The site on this phage baseplate plug family protein from Telmatospirillum sp. J64-1 poses a problem of mixed chemistry. Its strands present aromatic and aliphatic side chains, which favor burial, alongside acids, a histidine and a glutamine, which need polar partners when they lose their water. The binder that has to cover both is a nanobody (VHH).

Target sequence: MSFYDIPLSGLPESFTIRLGGQDYRLTLRWCDAPEGGWLLDLAEAEGATLAAGLPLLPGVDLLAGHAHLGVGGKLWCHSPGGLPPGPGDLGTSAQLIFETDDEEDMP

Starting nanobody: EVQLVESGGGLVQAGGSLGLSCSASGLTFSDYITGWYRQAPGKQREFVARILNNGGTKYADTVKGRFTISRDNAKNTVYLQMNSLKPEDTAVYYCSSYIPSEPDYWGQGTLVTVSS

All structures and outcomes here are computed predictions, untested by experiment. Numbering is sequential along each chain and follows no antibody scheme. Target residues are always labelled as such, and all others are the binder's. Each mutant is made from, and compared with, the best design so far, called the parent.

## Mutant 1: D31E, I99G, S101R

In CDR1, D31 only grazes target F3. In CDR3, I99 rests on that ring and S101 on target W76. With these mutations, predicted binding drops sharply. No reliable pose emerges, so the cause is unclear, though glycine removes a packing side chain and may loosen the loop.

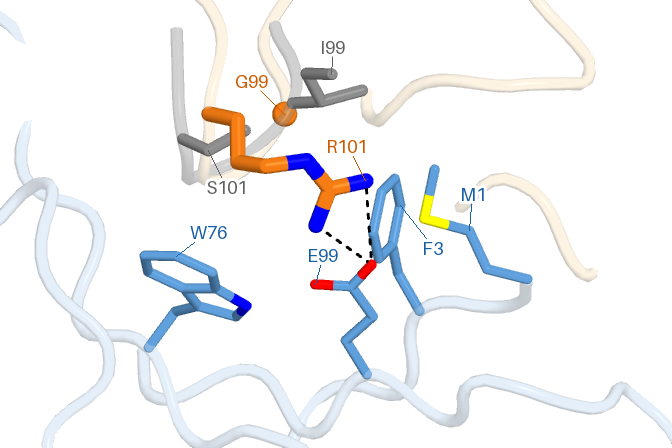
S101R and I99G near target F3, W76 and E99, with old side chains gray, new ones orange and target residues blue. The close-ups each come from a single predicted structure, whose polar contacts are dashed; the discussion ignores those that don't recur across predictions.

## Mutant 2: N53Y

N53 in CDR2 hydrogen bonds to the backbone of target M1 and F3. With N53Y in place, the binder is predicted to fall far short of the parent. Tyrosine lies against target S2 and F3 and keeps the bond to target F3. The bond to target M1 and the I33 contact with target F3 both disappear, perhaps because the ring fits awkwardly.

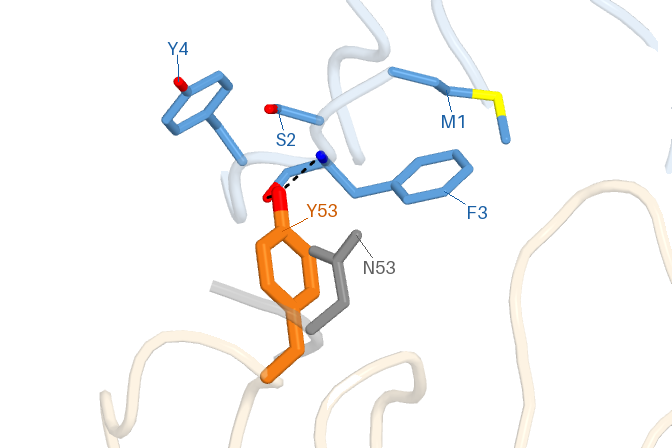
N53Y beside target M1, S2, F3 and Y4.

## Mutant 3: N53G, Y98G, S101N

N53 bonds to the target backbone and S101 touches target W76. Y98 in CDR3 lies against target H78 and Q95, hydrogen bonding to the latter. For predicted binding, the combination is very detrimental. The pose is uncertain, but stripping two contacting side chains is a plausible cause.

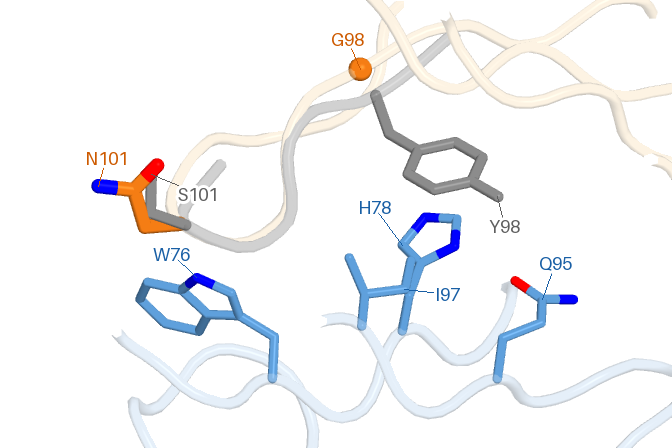
Y98G and S101N with target W76, H78, Q95 and I97.

## Mutant 4: Y98D

This mutation replaces only the ring that covers target H78 and Q95. Modelled binding falls steeply. Aspartate hydrogen bonds to target H78, which also gains a contact with I33 but loses its bond to D104. R50 loses its bond to the backbone of target T92, and P100 leaves target I97. A small acid probably cannot replace the ring's packing, and may compete with D104.

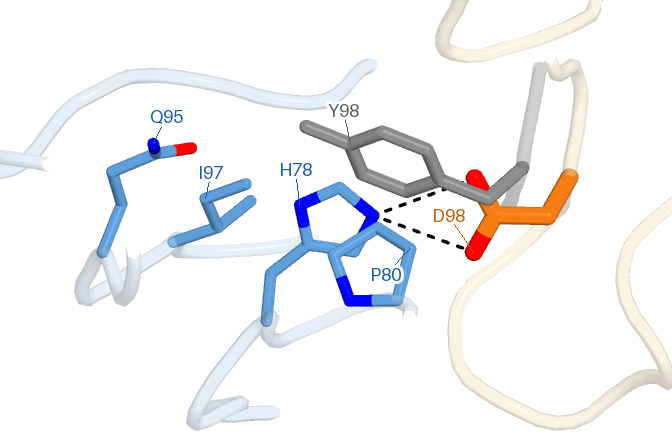
Y98D among target H78, P80, Q95 and I97.

## Mutant 5: N54I, Y98N, P100L

N54 in CDR2 skims target F3 and Y4, and Y98 covers target H78 and Q95. P100 in CDR3 sits on a hydrophobic patch of target F3, W76 and I97. This mutant is expected to underperform the parent. I54 reaches target S2 and Y4, N98 hydrogen bonds to target H78, and L100 spans that histidine and the patch. R50 gains a bond to target Q95, but F47 and R50 lose target T92 and L52 loses target D5, which may outweigh the gains.

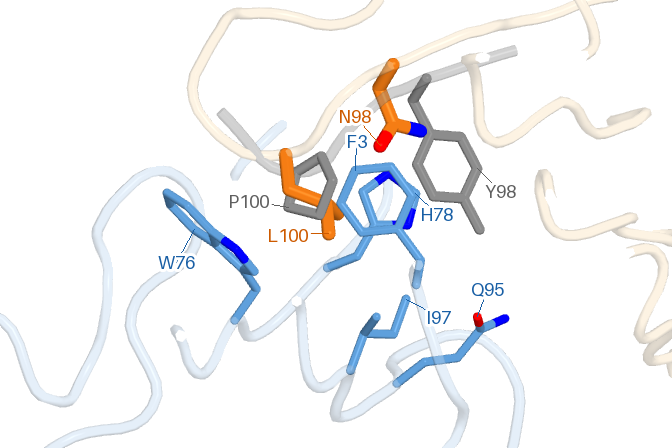
P100L and Y98N against target F3, W76, H78, Q95 and I97.

## Mutant 6: I99V, P100M, D104Y

All three lie in CDR3, with I99 on target F3, P100 on the hydrophobic patch and D104 hydrogen bonded to target H78. The effect on computed binding is strongly negative. The binder cannot be placed with confidence, and the effects of losing the rigid proline and the acid cannot be separated.

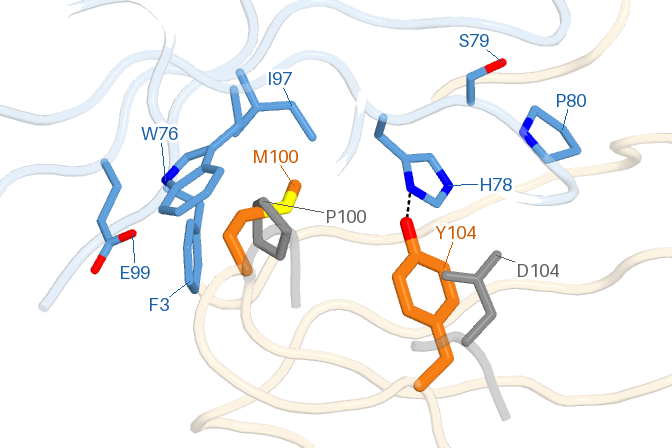
P100M and D104Y near target F3, W76, H78, P80 and I97.

## Mutant 7: I33L, R50S, P100D

I33 in CDR1 shares target F3 and I97 with P100. R50 in CDR2 forms a salt bridge with target D5, bonds to the backbone of target T92 and leans on target Q95. Predicted binding plunges, leaving no trustworthy pose. Putting a charge on the hydrophobic patch is one likely cost.

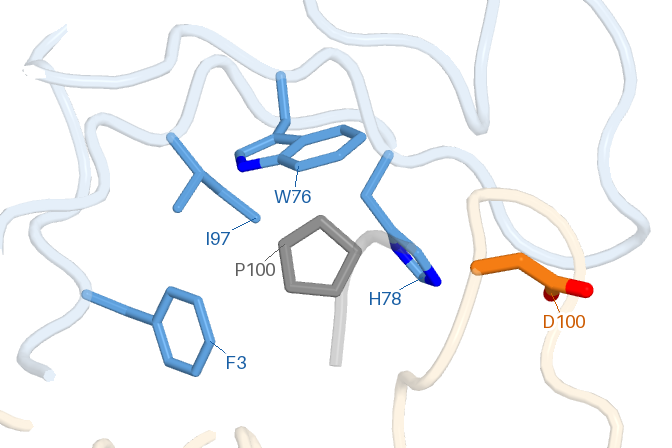
P100D laid onto the parent's pose, with target F3, W76, H78 and I97.

## Mutant 8: K58N, P100Y, D104I

K58 in CDR2 brushes target D5 and G91, P100 occupies the patch, and D104 bonds to target H78. So mutated, the binder is predicted to trail the parent badly. Its contacts are unresolved, but isoleucine cannot supply the acid's hydrogen bond and tyrosine may crowd the patch.

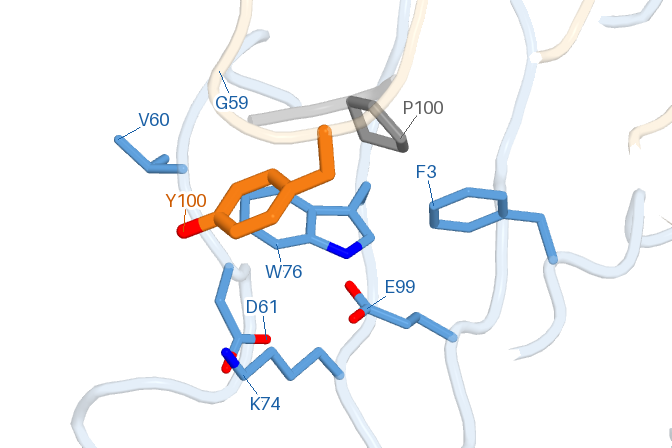
P100Y laid onto the parent's pose, with target residues including F3, V60, W76 and E99.

## Mutant 9: R50L, N53L, Y98F

All three old side chains make polar contacts: R50 with target D5 and T92, N53 with the backbone of target M1 and F3, and Y98 with target Q95. For predicted binding, the set is beneficial, and this mutant becomes the parent.

The pose shifts. L50 rests on target Q95 and F98 on target H78, while L53 lies across target F3, Y4 and D5. The backbones of L53 and N54 now hydrogen bond to target D5. L52 gains target Q95 and K58 gains target T92, whereas I33, S101 and framework W106 lose their packing on target F3, W76 and P80, respectively. Nonpolar packing and backbone bonds seem to repay the lost polar contacts, though no single mutation can be credited.

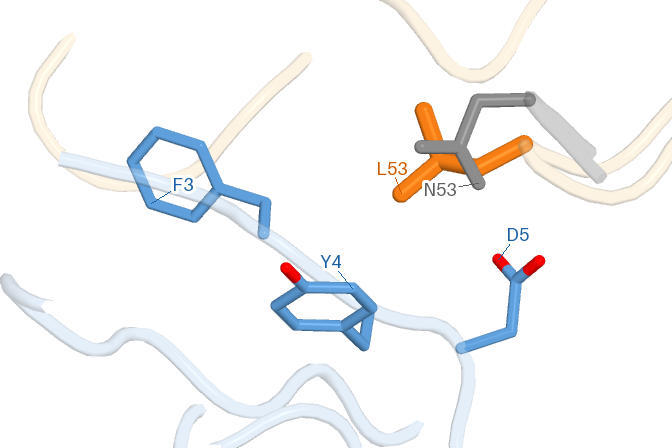
N53L beside target F3, Y4 and D5, with the old binder laid onto the new pose.

## Mutant 10: L52N, L53H, N54K

These CDR2 neighbors all meet target D5, with L52 also on target Q95 and L53 on target F3 and Y4. Modelled binding drops heavily, and no dependable pose is found. Polar replacements for both leucines may undo the loop's packing.

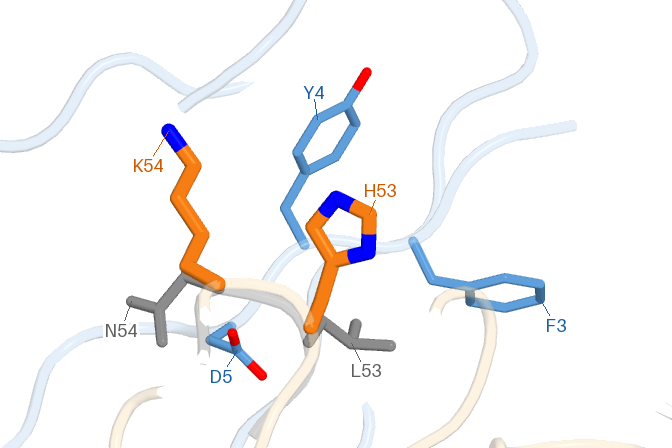
L53H and N54K laid onto the parent's pose, by target F3, Y4 and D5.

## Mutant 11: Y59Q, F98Q, P100I

Y59 in CDR2 hardly reaches target T92, whereas F98 presses on target H78 and P100 on the patch. This mutant is expected to bind far less well than the parent. Its placement is uncertain, but the CDR3 mutations are the likelier causes because they replace substantial contacts.

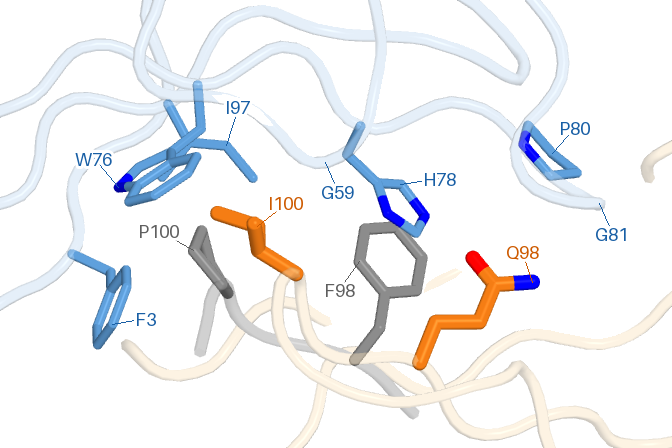
P100I and F98Q near target F3, W76, H78, P80 and I97.

## Mutant 12: D104N

D104 hydrogen bonds to target H78, and asparagine keeps its shape without the charge. For computed binding, the swap is detrimental. N104 makes only marginal contact with target H78, although F98 picks up target I97. The carboxylate is probably the better partner for this histidine.

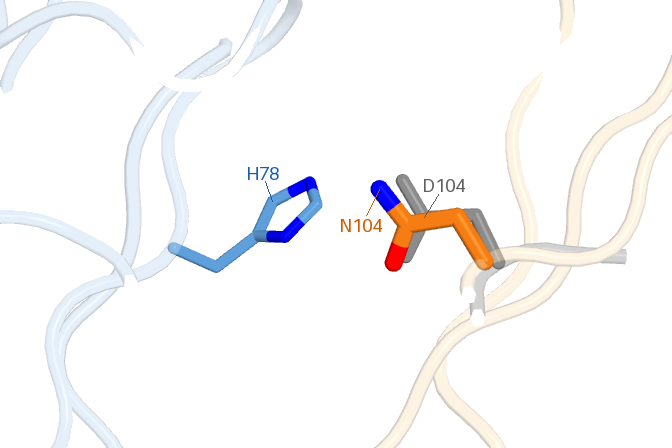
D104N next to target H78.

## Mutant 13: L50Y, L53M, F98L

L50 touches target Q95, L53 spans target F3 to D5, and F98 meets target H78. Predicted binding falls a long way. Without a reliable pose, added bulk at position 50 and the missing ring at 98 are only candidate explanations.

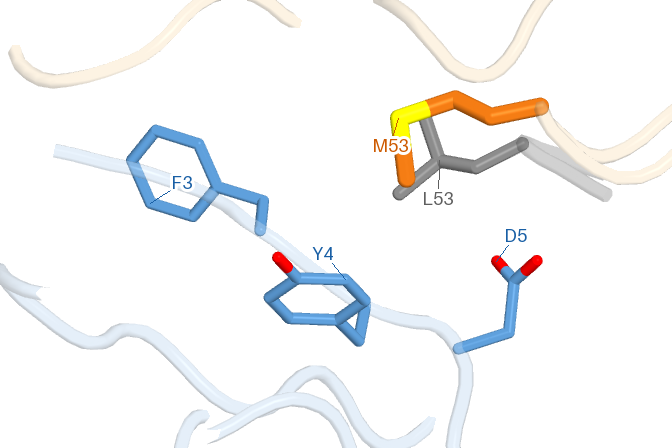
L53M laid onto the parent's pose, by target F3, Y4 and D5.

## Mutant 14: S101K

In the parent, S101 only just reaches target W76 and E99. With S101K in place, the binder is predicted to outbind the parent, and the mutation is carried forward. Lysine packs against both residues and forms a salt bridge with target E99, while K58 eases off target T92. A long hydrocarbon chain with a positive tip appears to suit an aromatic ring beside an acid. S101R in mutant 1 offered similar chemistry, but with two other mutations and a different parent.

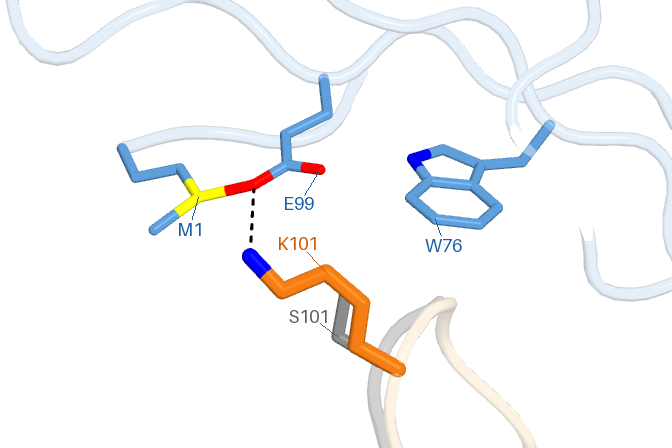
S101K with target M1, W76 and E99.

## Mutant 15: Y59N

Y59 sits at the rim, in faint contact with target T92. For predicted binding, Y59N is about neutral, and the parent is retained. Asparagine touches target T92 just as lightly, suggesting that this side chain contributes little.

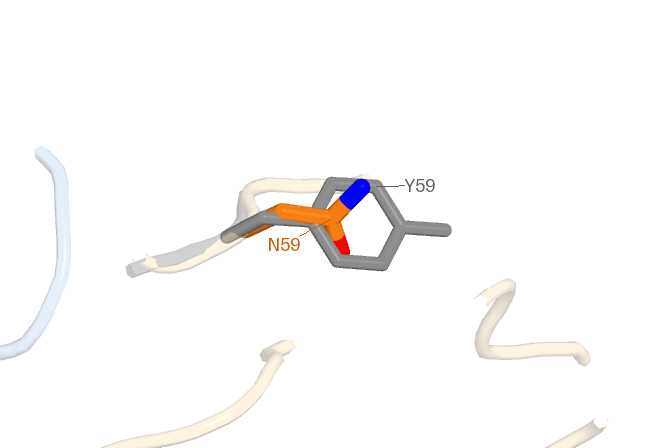
Y59N, with no target residue close enough to draw.

## Mutant 16: L52M, N54L, P100I

L52 lies on target D5 and Q95, N54 bonds through its backbone to target D5, and P100 holds the patch. Computed binding declines steeply, with no credible pose. All three replacements are hydrophobic, so that property alone seems insufficient.

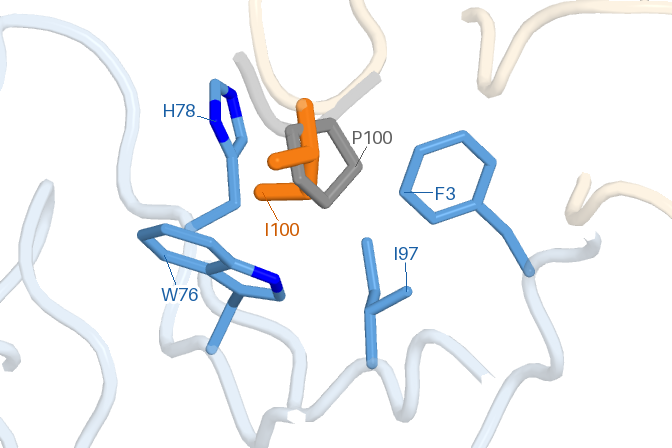
P100I facing target F3, W76, H78 and I97.

## Mutant 17: L50V, K58R, F98L

L50 contacts target Q95 and F98 target H78, while K58 skirts target L8, G91, T92 and Q95. This mutant is predicted to lag far behind the parent. No pose is firm enough to interpret, though smaller side chains at 50 and 98 may leave gaps.

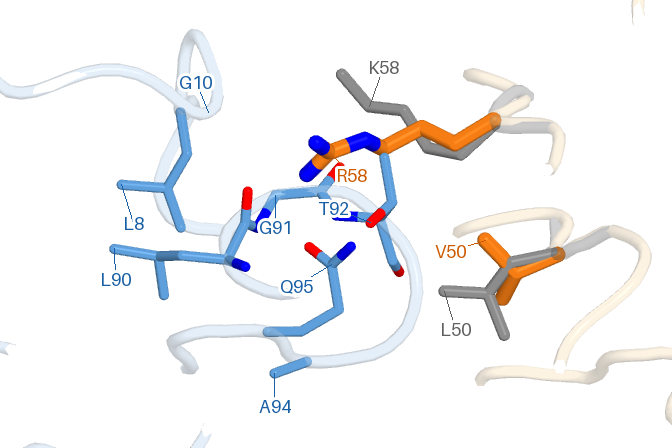
K58R and L50V laid onto the parent's pose, near target L8, G91, T92 and Q95.

## Mutant 18: L53V, I99F, P100D

L53, I99 and P100 all converge on target F3. The set is highly detrimental to modelled binding. The pose is unresolved, but as in mutant 7, an acid at the hydrophobic patch is a reasonable suspect.

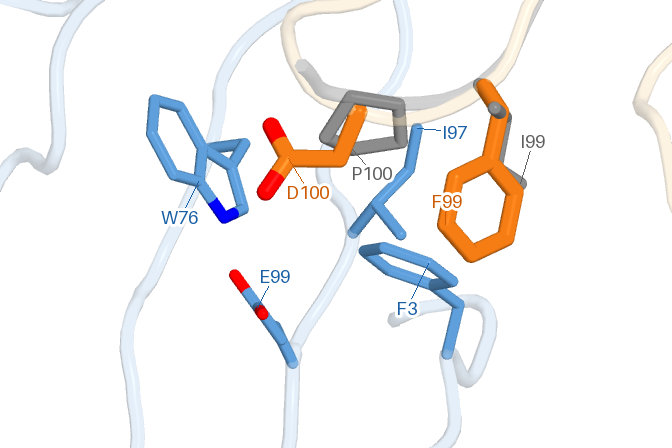
P100D and I99F laid onto the parent's pose, with target F3, W76, I97 and E99.

## Mutant 19: P100V

The proline on target F3, W76 and I97 becomes a nonpolar residue of similar size. Predicted binding drops sharply. Valine touches the same three residues, and K58 even gains a hydrogen bond to the backbone of target L8, so the contacts do not explain the loss. Proline's constrained backbone may hold CDR3 in shape, which would fit the poorer outcome of every mutant that replaces it.

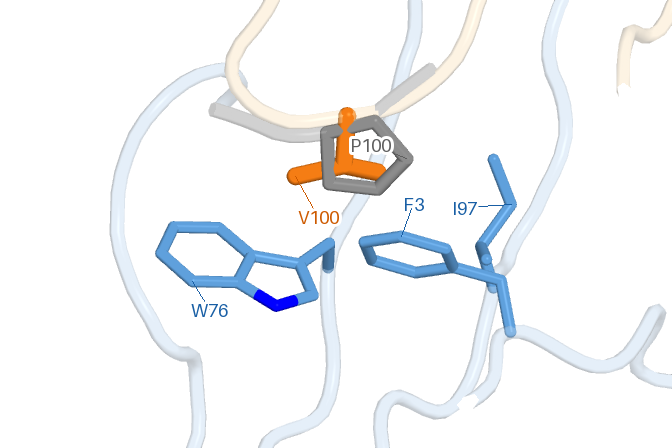
P100V against target F3, W76 and I97.

## The best design and what the target wants

The best design is mutant 14, which carries R50L, N53L, Y98F and S101K. It has a confidently modelled interface and is predicted to bind far better than the starting nanobody.

Final sequence: EVQLVESGGGLVQAGGSLGLSCSASGLTFSDYITGWYRQAPGKQREFVALILLNGGTKYADTVKGRFTISRDNAKNTVYLQMNSLKPEDTAVYYCSSFIPKEPDYWGQGTLVTVSS

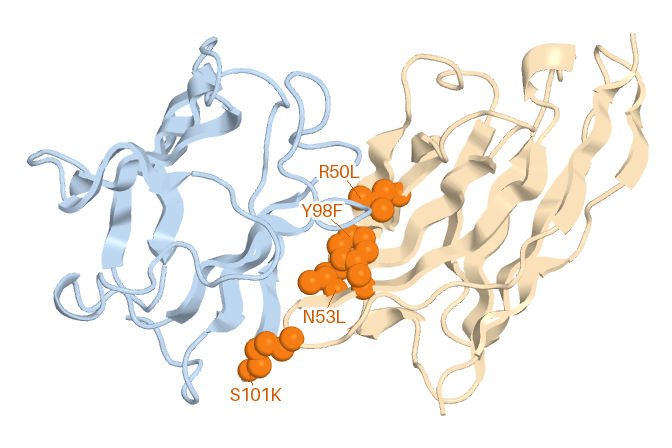
The final complex, with the target pale blue, the binder pale orange and side chains that differ from the start as orange spheres.

The predictions favor nonpolar cover for target F3, W76 and I97, centered on proline at 100 and supported by I99 and I33. Beside this patch they favor two charges, lysine at 101 for target W76 and E99 and aspartate at 104 for target H78. Single mutations support the choices at 100, 101 and 104.

They also favor an aromatic ring at 98 against target H78, and leucines at 50, 52 and 53 that together cover target Q95 and the strand from target F3 to D5. The backbone at 53 and 54 gives target D5 its polar partners. These preferences rest mostly on combined mutations, so each is less certain. Framework F47 covers target T92 and S93 but is never varied, and peripheral position 59 tolerates asparagine.

The predictions disfavor replacing P100, even with a similar hydrophobic residue, and neutralizing D104. In the starting design they also disfavor aspartate at 98 and tyrosine at 53. Changing several contacting residues at once usually costs predicted binding, and the one such set that helps keeps P100, D104 and a ring at 98.